# Designing a minibinder for a Vibrio ASCH domain protein

A tryptophan on a surface loop is the landmark of this site, which also includes a tyrosine, some aliphatic side chains and many acidic ones. The target is an ASCH domain-containing protein from an unclassified Vibrio, and the binder is a 94-residue miniprotein. All structures and binding effects described here are computed, not measured at the bench.

Target sequence: MKKYHQCYLERYLQTVAKDKPSDSNQVVAEYFCADEYNANTCAQLVLQGTKTATCSLYEAYALDKEELPECGRLTVVLNWDEEPVCIIETTEVTYLPFNQISPEFAYEEGEGDRSYAHWKKSHNEFFQSVCDELGLTWHEEQLIVCERFKRVYG

Starting binder: MRIFRLLKKLRKQLFKLKKANPNPDATLTAKAYVFEIDGEEVVVLRVELDGEIKYYEFVEDEDGNAWLEEISEEEFEKYVKEEEILSIFNFKIN

A model of the two together, with the target as the first chain:
């Protein structure tokens, strides 16, 4: 984590009651998606309270030997220029095949018109691109890490 | 350990190359090759954009800033021919 991302996180931590333990030690700083428009748009949707969920490819965590997200994980949400926008805390993690993700979850992701049809089309395209880069075959039965979160700062 | 994070950083740098290209219809394709040399990760790329092929090394400083530094075809070929390739990643940016 860059020093000024850490400084932003520490400003939040100064506002939290010191006797209130976190459920997790996980902290990351990341932007959403993989392009400027979507990263900036998603960061604003989170700041506005419209976006309260996100999903990612389970196999990407396995390839990196990274810890799966857990409740209490803090994310410093970055824009495309890697400037902090807000901080979110993961409140729920579920694992589902892509084709079993609900319209309710798609609505919580807050993107576009918030419809399942829009969500499914855009995420099929996104996960196809991720899999192409990783040398994997994209399939709608692939396991997805589904996170719900709340904005806690910013 | 860092594959997904590395891919995000590489994609960002490749997007910058494409955006700087005067032909907005050009598709960027690239292969990134990962090596471990003397305990350090080295990443080099072969990038095709607008009919031209160029070679780069991915560079990251102590502060977390990253960029692509252009290298010669000869430097690129030396890595690929003389070092053990750990991973190859493919990119396409329309």
């Amino acid at each position: 984590m860059k020093k000024y991302h850490q400084c932003y996180l520490e400003r939040y931590l100064q506002t939290v009651a010191k006797d209130k333990p976190s459920d997790s030690n996980q902290v990351v700083a990341e932007y959403f998606c993989a392009d400027e428009y979507n990263a900036n748009t998603c960061a604003q949707l989170v700041l506005q309270g419209t976006k309260t969920a996100t999903c990612s490819l389970y196999e990407a965590y396995a390839l990196d030997k990274e810890e799966l997200p857990e409740c209490g994980r803090l994310t410093v949400v970055l824009n495309w220029d890697e400037e902090p926008v807000c901080i979110i805390e993961t409140t729920e993690v579920t694992y589902l095949p892509f084709n079993q993700i609900s319209p309710e979850f798609a609505y919580e992701e807050g993107e576009g018109d918030r419809s399942y049809a829009h969500w499914k089309k855009s995420h099929n395209e996104f996960f196809q691109s991720v899999c192409d880069e990783l040398g994997l075959t994209w399939h709608e039965e692939q396991l997805i890490v589904c996170e719900r979160f709340k904005r806690v700062y910013g | 350990m860092r594959i997904f994070r590395l891919l995000k950083k590489l994609r960002k740098q490749l997007f910058k190359l494409k955006k700087a290209n005067p032909n907005p219809d050009a598709t960027l394709t690239a292969k990134a090759y990962v090596f471990e040399i003397d305990g350090e990760e080295v990443v080099v790329l072969r990038v095709e954009l607008d009919g031209e092929i160029k070679y780069y090394e991915f560079v990251e400083d102590e502060d977390g800033n990253a960029w692509l530094e252009e290298i010669s075809e000869e430097e690129f070929e030396k890595y690929v021919k003389e070092e053990e390739i750990l991973s190859i990643f493919n990119f396409k940016i329309n």

The binder lays its first helix across the site, from the target's A60 and D64 to its W80 and E36, while its fifth strand meets the target's E133. Every substitution is in the binder, and each mutant is compared with the running best, initially the starting design.

## The first helix and the fifth strand

What happens with F4Q, which puts a polar amide in place of an aromatic ring early in the first helix?

Result: The prediction is essentially unchanged, and the starting design stays. Like phenylalanine, glutamine rests against the target's A60 and keeps a backbone hydrogen bond to its D64. Neither contact seems to require a ring.

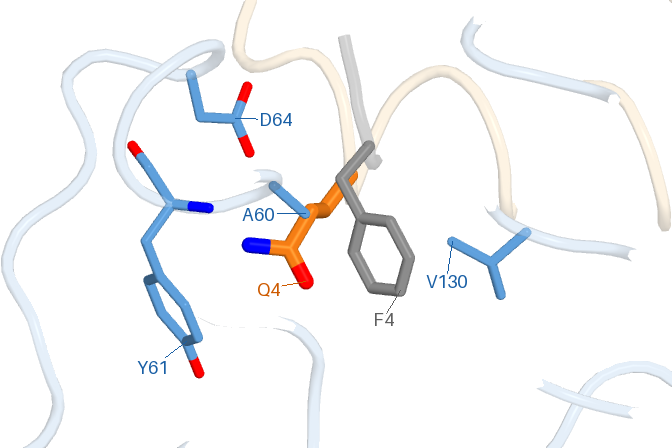
F4Q near the target's A60, Y61, D64 and V130, with the old side chain in gray, the new one in orange and target residues in blue. Here and below, any dashes link polar atoms that lie close in one sampled model; the text goes by what most predictions agree on, which may be fewer bonds.

How does F89L, in the fifth strand, fare?

Result: Predicted affinity increases, and this mutant becomes the running best. Phenylalanine only grazed the target's E133, whereas leucine settles against its L134. The binder's N90 also gains a backbone-to-backbone hydrogen bond with E133. The smaller, branched side chain probably fits this hydrophobic spot more easily.

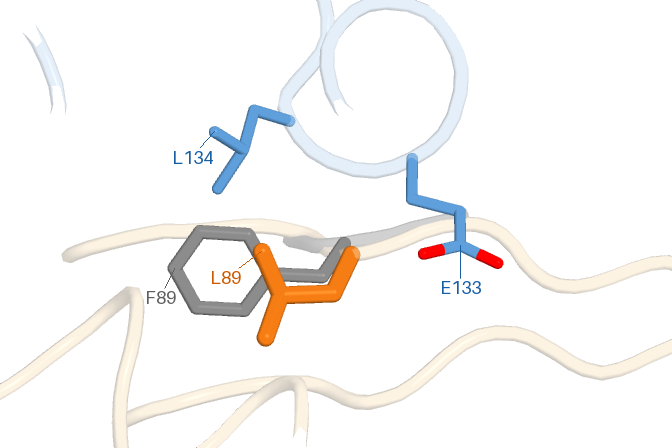
F89L with the target's E133 and L134.

What if the loop substitution D63S is combined with L89F?

Result: The mutant comes out behind in the prediction and is dropped. Binder residue 63 hardly reaches the target's K2 in either form. Restoring phenylalanine removes both the L134 contact and the N90 hydrogen bond, which makes it the likelier cause, although D63S may contribute.

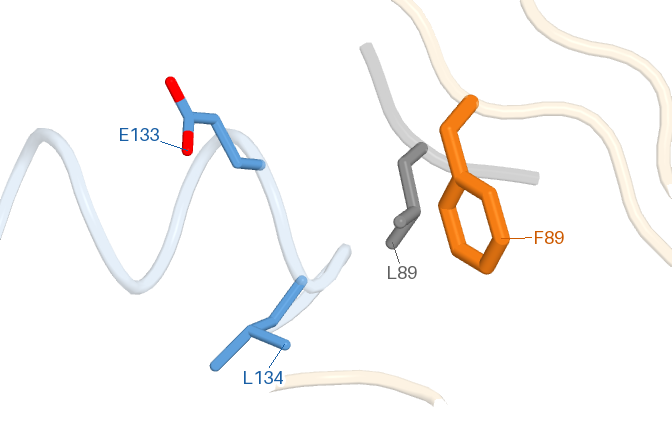
L89F with the target's E133 and L134.

Does L86K, adding a positive charge to the fifth strand, make a difference?

Result: The modelled interaction is about as strong as before, so L86 stays. Neither side chain makes lasting contact with the target, and the new charge finds no steady partner despite the site's acidity.

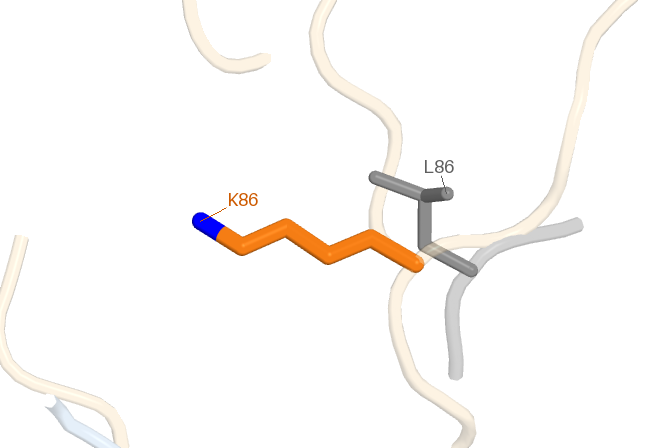
L86K, with no target residue close enough to be drawn.

What about a lysine farther along that strand, N90K?

Result: There is no clear predicted effect, and N90 is retained. Both residues form the same hydrogen bond with the target's E133. Since it joins one backbone to the other, it can plausibly survive a change of side chain.

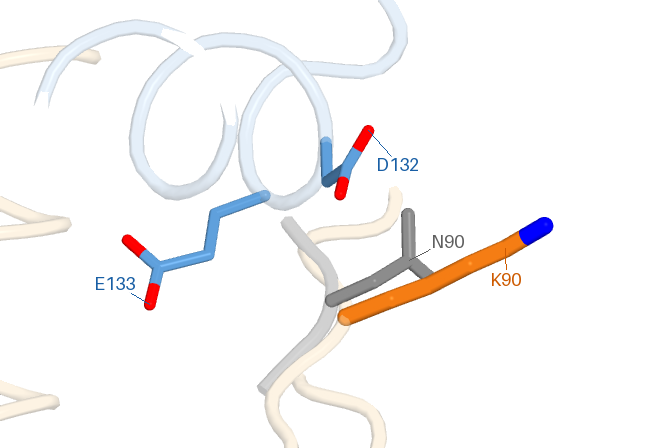
N90K with the target's D132 and E133.

## The tryptophan patch

What does K12W do in the middle of the first helix?

Result: The predicted effect is strongly negative, and the mutant is discarded. Lysine lies against the target's Y31 and W80, donates a hydrogen bond to the W80 backbone and forms a salt bridge with E82. With tryptophan, no reliable binding arrangement emerges. Lysine probably suits this spot because its carbon chain can lie along the rings while its charged tip serves the polar groups. A bulky, uncharged indole cannot do both.

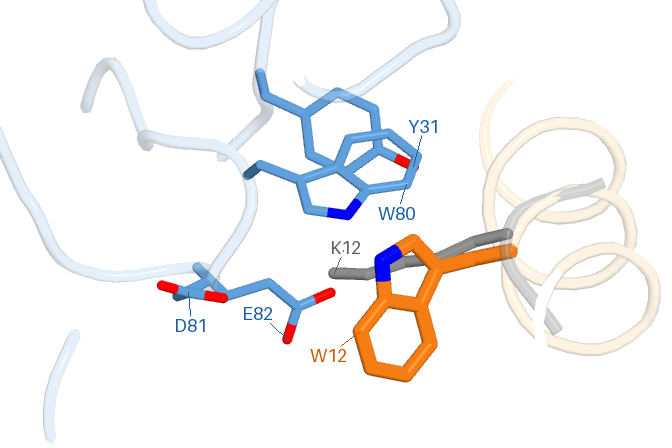
K12W with the target's Y31, W80, D81 and E82.

## Beside the target's amino terminus

How do G64N in the fourth strand and I88G in the fifth perform together?

Result: The pair makes a better predicted binder and is carried forward. Before and after, binder residue 64 only skims the target's K2, and residue 88 only skims its E133. The changes appear elsewhere: the binder's I3, F4 and F15 gain contacts with the target's L63, L134 and E36, respectively, while F15 leaves D35 and K8 loses its hydrogen bond to the Y31 backbone. The helix may sit a little differently, but neither substitution can be credited alone.

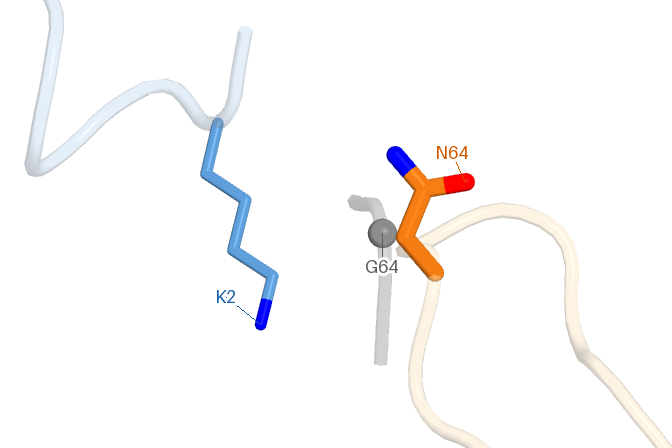
G64N with the target's K2.

What follows when the same binder position turns acidic, with N64E?

Result: The modelled interaction gets stronger, giving a new running best. Where asparagine hardly reached the target's K2, glutamate lies against it and hydrogen-bonds to the backbone of the target's M1. Its extra length probably helps, and a negative charge should be comfortable near a lysine. The binder's F4 also picks up the target's V130, although the binder's R2 loses a salt bridge to E66.

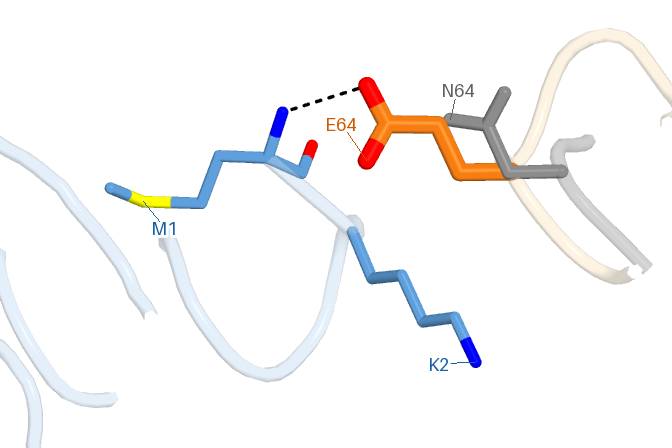
N64E with the target's M1 and K2.

## The helices and the acidic rim

Do K9R and K78R, one in each of the binder's first two helices, matter?

Result: Predicted affinity decreases, so both lysines stay. Neither position holds a steady target contact with either side chain. The binder's R5 loses its salt bridge to the target's E66, and its D63 gains a hydrogen bond to the target's K3 backbone. These indirect shifts do not clearly explain the decline.

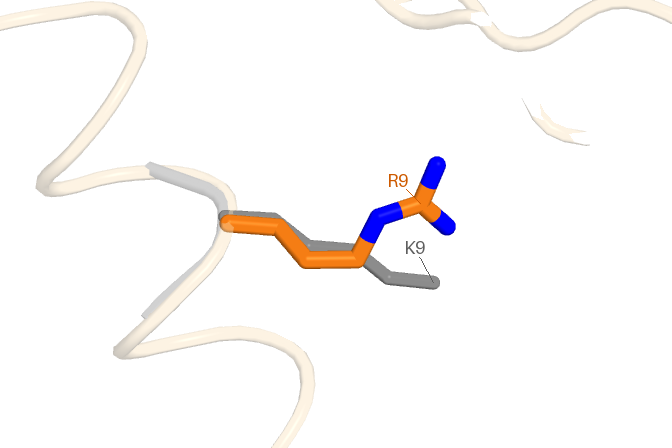
K9R, with no target residue near enough to be drawn.

What is the effect of R2S, R5Q and K9R together, near the start of the binder?

Result: This is a poorer predicted binder and is set aside. R2 lay against the target's D64, whereas serine touches and hydrogen-bonds to E66. R5 formed salt bridges with the target's E30 and E66 and a backbone hydrogen bond to D64, but glutamine merely brushes E30. R9 scarcely reaches the target's Y31. The binder's F4 also loses its bond to D64 and its contact with V130. A looser hold on this acidic rim is plausible, though no single substitution is isolated.

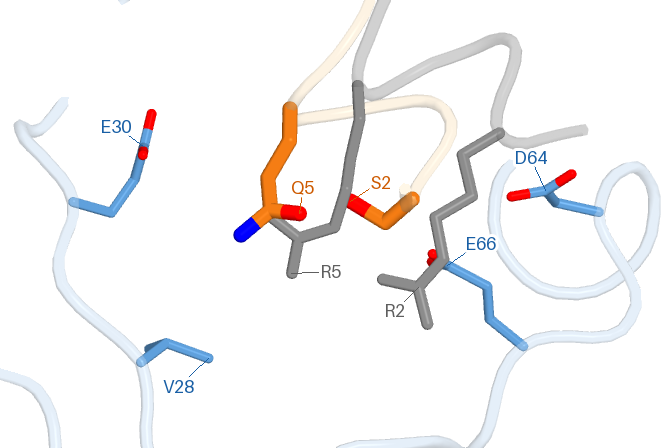
R5Q and R2S with the target's V28, E30, D64 and E66.

How does F4L, swapping one hydrophobic side chain for another, compare?

Result: The predicted effect is negative, and F4 stays. Leucine keeps the target's A60 and the backbone bond to D64 but misses V130. The binder's R2 and R5 also lose contacts with D64, and I3 leaves the target's L63. F4Q was tolerated earlier, when F4 had no V130 contact to lose, so the ring may matter only as the helix now sits.

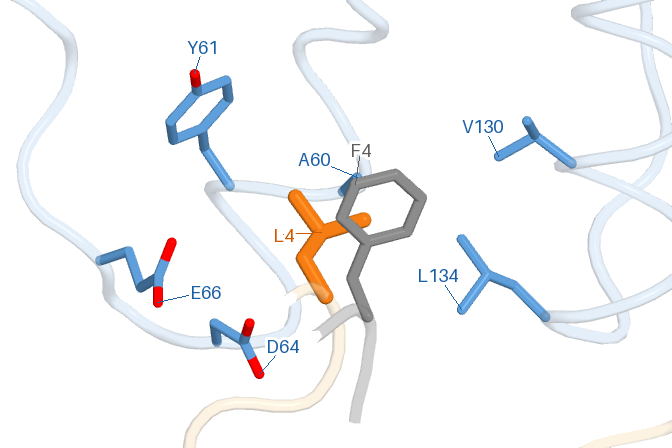
F4L with the target's A60, Y61, D64, E66, V130 and L134.

## Around the edges of the site

What does a second acidic residue in the fourth strand, N65D, bring?

Result: The mutant finishes level in the prediction and is not adopted. Asparagine was only at the fringe of the target's K2, while aspartate forms a salt bridge with it. The binder's R2 also regains its bridge to the target's E66. Such ion pairs may gain little over the same charges interacting with water.

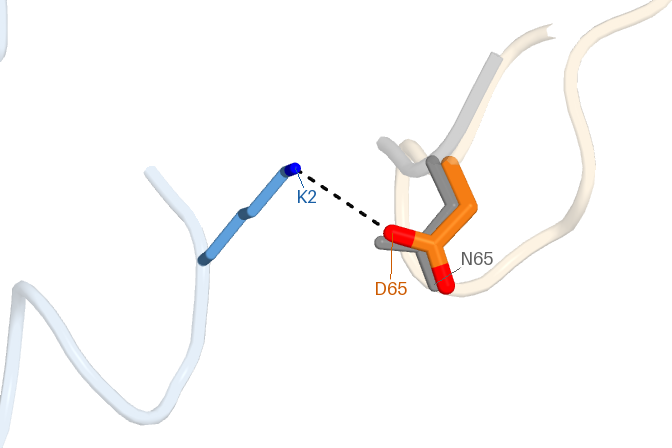
N65D with the target's K2.

What happens when F15Q in the first helix joins the loop substitutions M1L and D63M?

Result: This mutant comes out ahead in the prediction, and all three substitutions are kept. Glutamine preserves phenylalanine's contact with the target's W80, adds one with D35 and hydrogen-bonds to the A34 backbone. Binder residue 1 remains marginal to the target's L63 and D64, as does residue 63 to its K2. The binder's R2 regains its bridge to E66, while E64 loses its bond to the target's M1. An amide seems well suited to this partly polar edge, but F15Q is not tested alone.

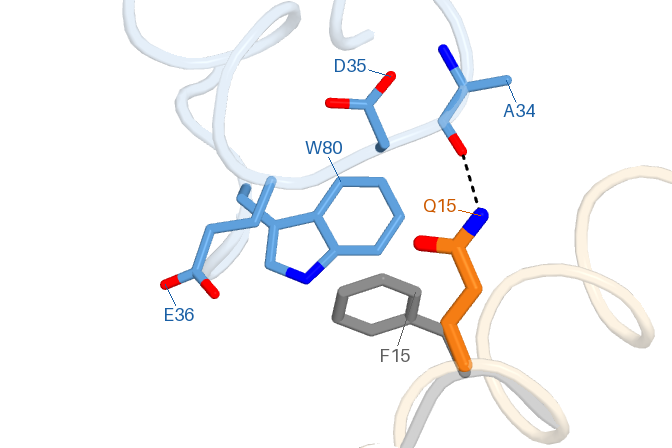
F15Q with the target's A34, D35, E36 and W80.

How does the binder respond to L1N at its tip, with L7P and K8I in the first helix?

Result: Predicted affinity decreases sharply, and the mutant is dropped. The model no longer places the binder with any certainty. L1 had little contact to lose, but L7 nestled against the target's E133 and L134, and K8 paired with its E30. Proline tends to break helices and isoleucine cannot form a salt bridge, so either could be responsible.

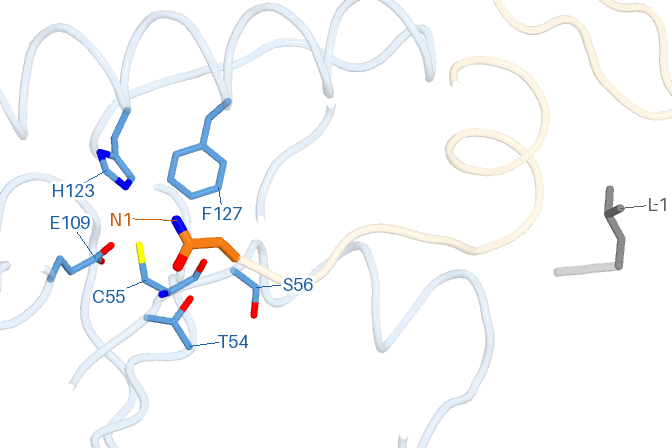
L1N, with the mutant laid onto the earlier design's pose, near the target's T54, C55, S56, E109, H123 and F127.

What about R5Q in the first helix, paired with E48D in the second strand?

Result: Predicted affinity holds about steady, and the running best stands. Glutamine gives up arginine's contact and salt bridge with the target's E66 but keeps the backbone bond to D64. Residue 48 has no lasting target contact either way. The binder's I3 and F4 lose L134 and V130, respectively, so these contacts and the R5 charge appear dispensable here. That also cautions against blaming R5Q alone for the earlier triple mutant, or V130 alone for F4L.

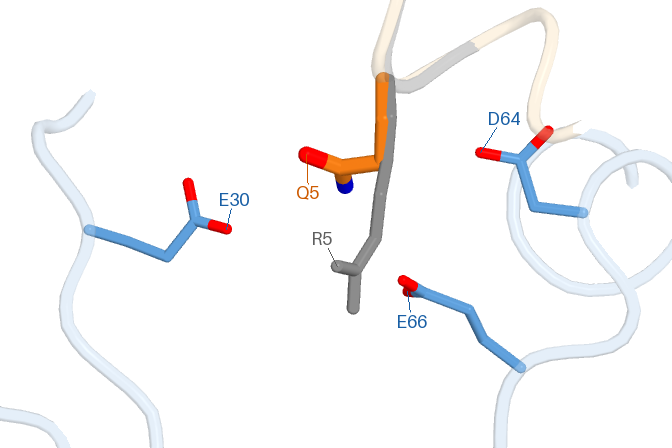
R5Q with the target's E30, D64 and E66.

## What this target wants

The best design overall carries M1L, F15Q, D63M, G64E, I88G and F89L. It is a far better predicted binder than the start, with a confidently modelled interface.

Final binder: LRIFRLLKKLRKQLQKLKKANPNPDATLTAKAYVFEIDGEEVVVLRVELDGEIKYYEFVEDEMENAWLEEISEEEFEKYVKEEEILSGLNFKIN

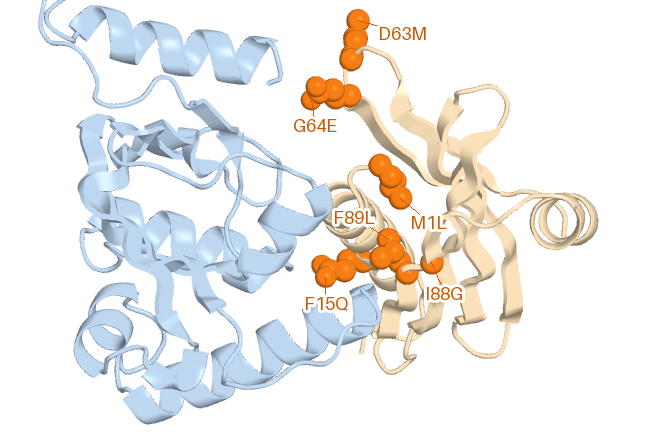
The whole final complex, with the target in pale blue, the binder in pale orange and side chains that differ from the start as orange spheres.

The predictions favor an intact first helix with K12 against the target's Y31, W80 and E82. The binder's I3, F4 and L7 supply hydrophobic contacts around the target's A60, L63, V130 and L134, while the backbone of residues 3 to 5 bonds to D64. Positive side chains at binder positions 2, 8, 11 and 19 meet the target's E66, E30, E133 and E36, respectively, though none is tested alone.

Outside the helix, the predictions favor leucine at binder position 89 against the target's L134, and glutamate at 64 beside its K2. Glutamine at 15 and glycine at 88 belong to favored combinations. The predictions argue against tryptophan at 12, phenylalanine at 89, leucine at 4 and the combination that puts proline at 7 and isoleucine at 8. Extra charges at 65, 86 or 90 bring no predicted gain, even when a new salt bridge forms.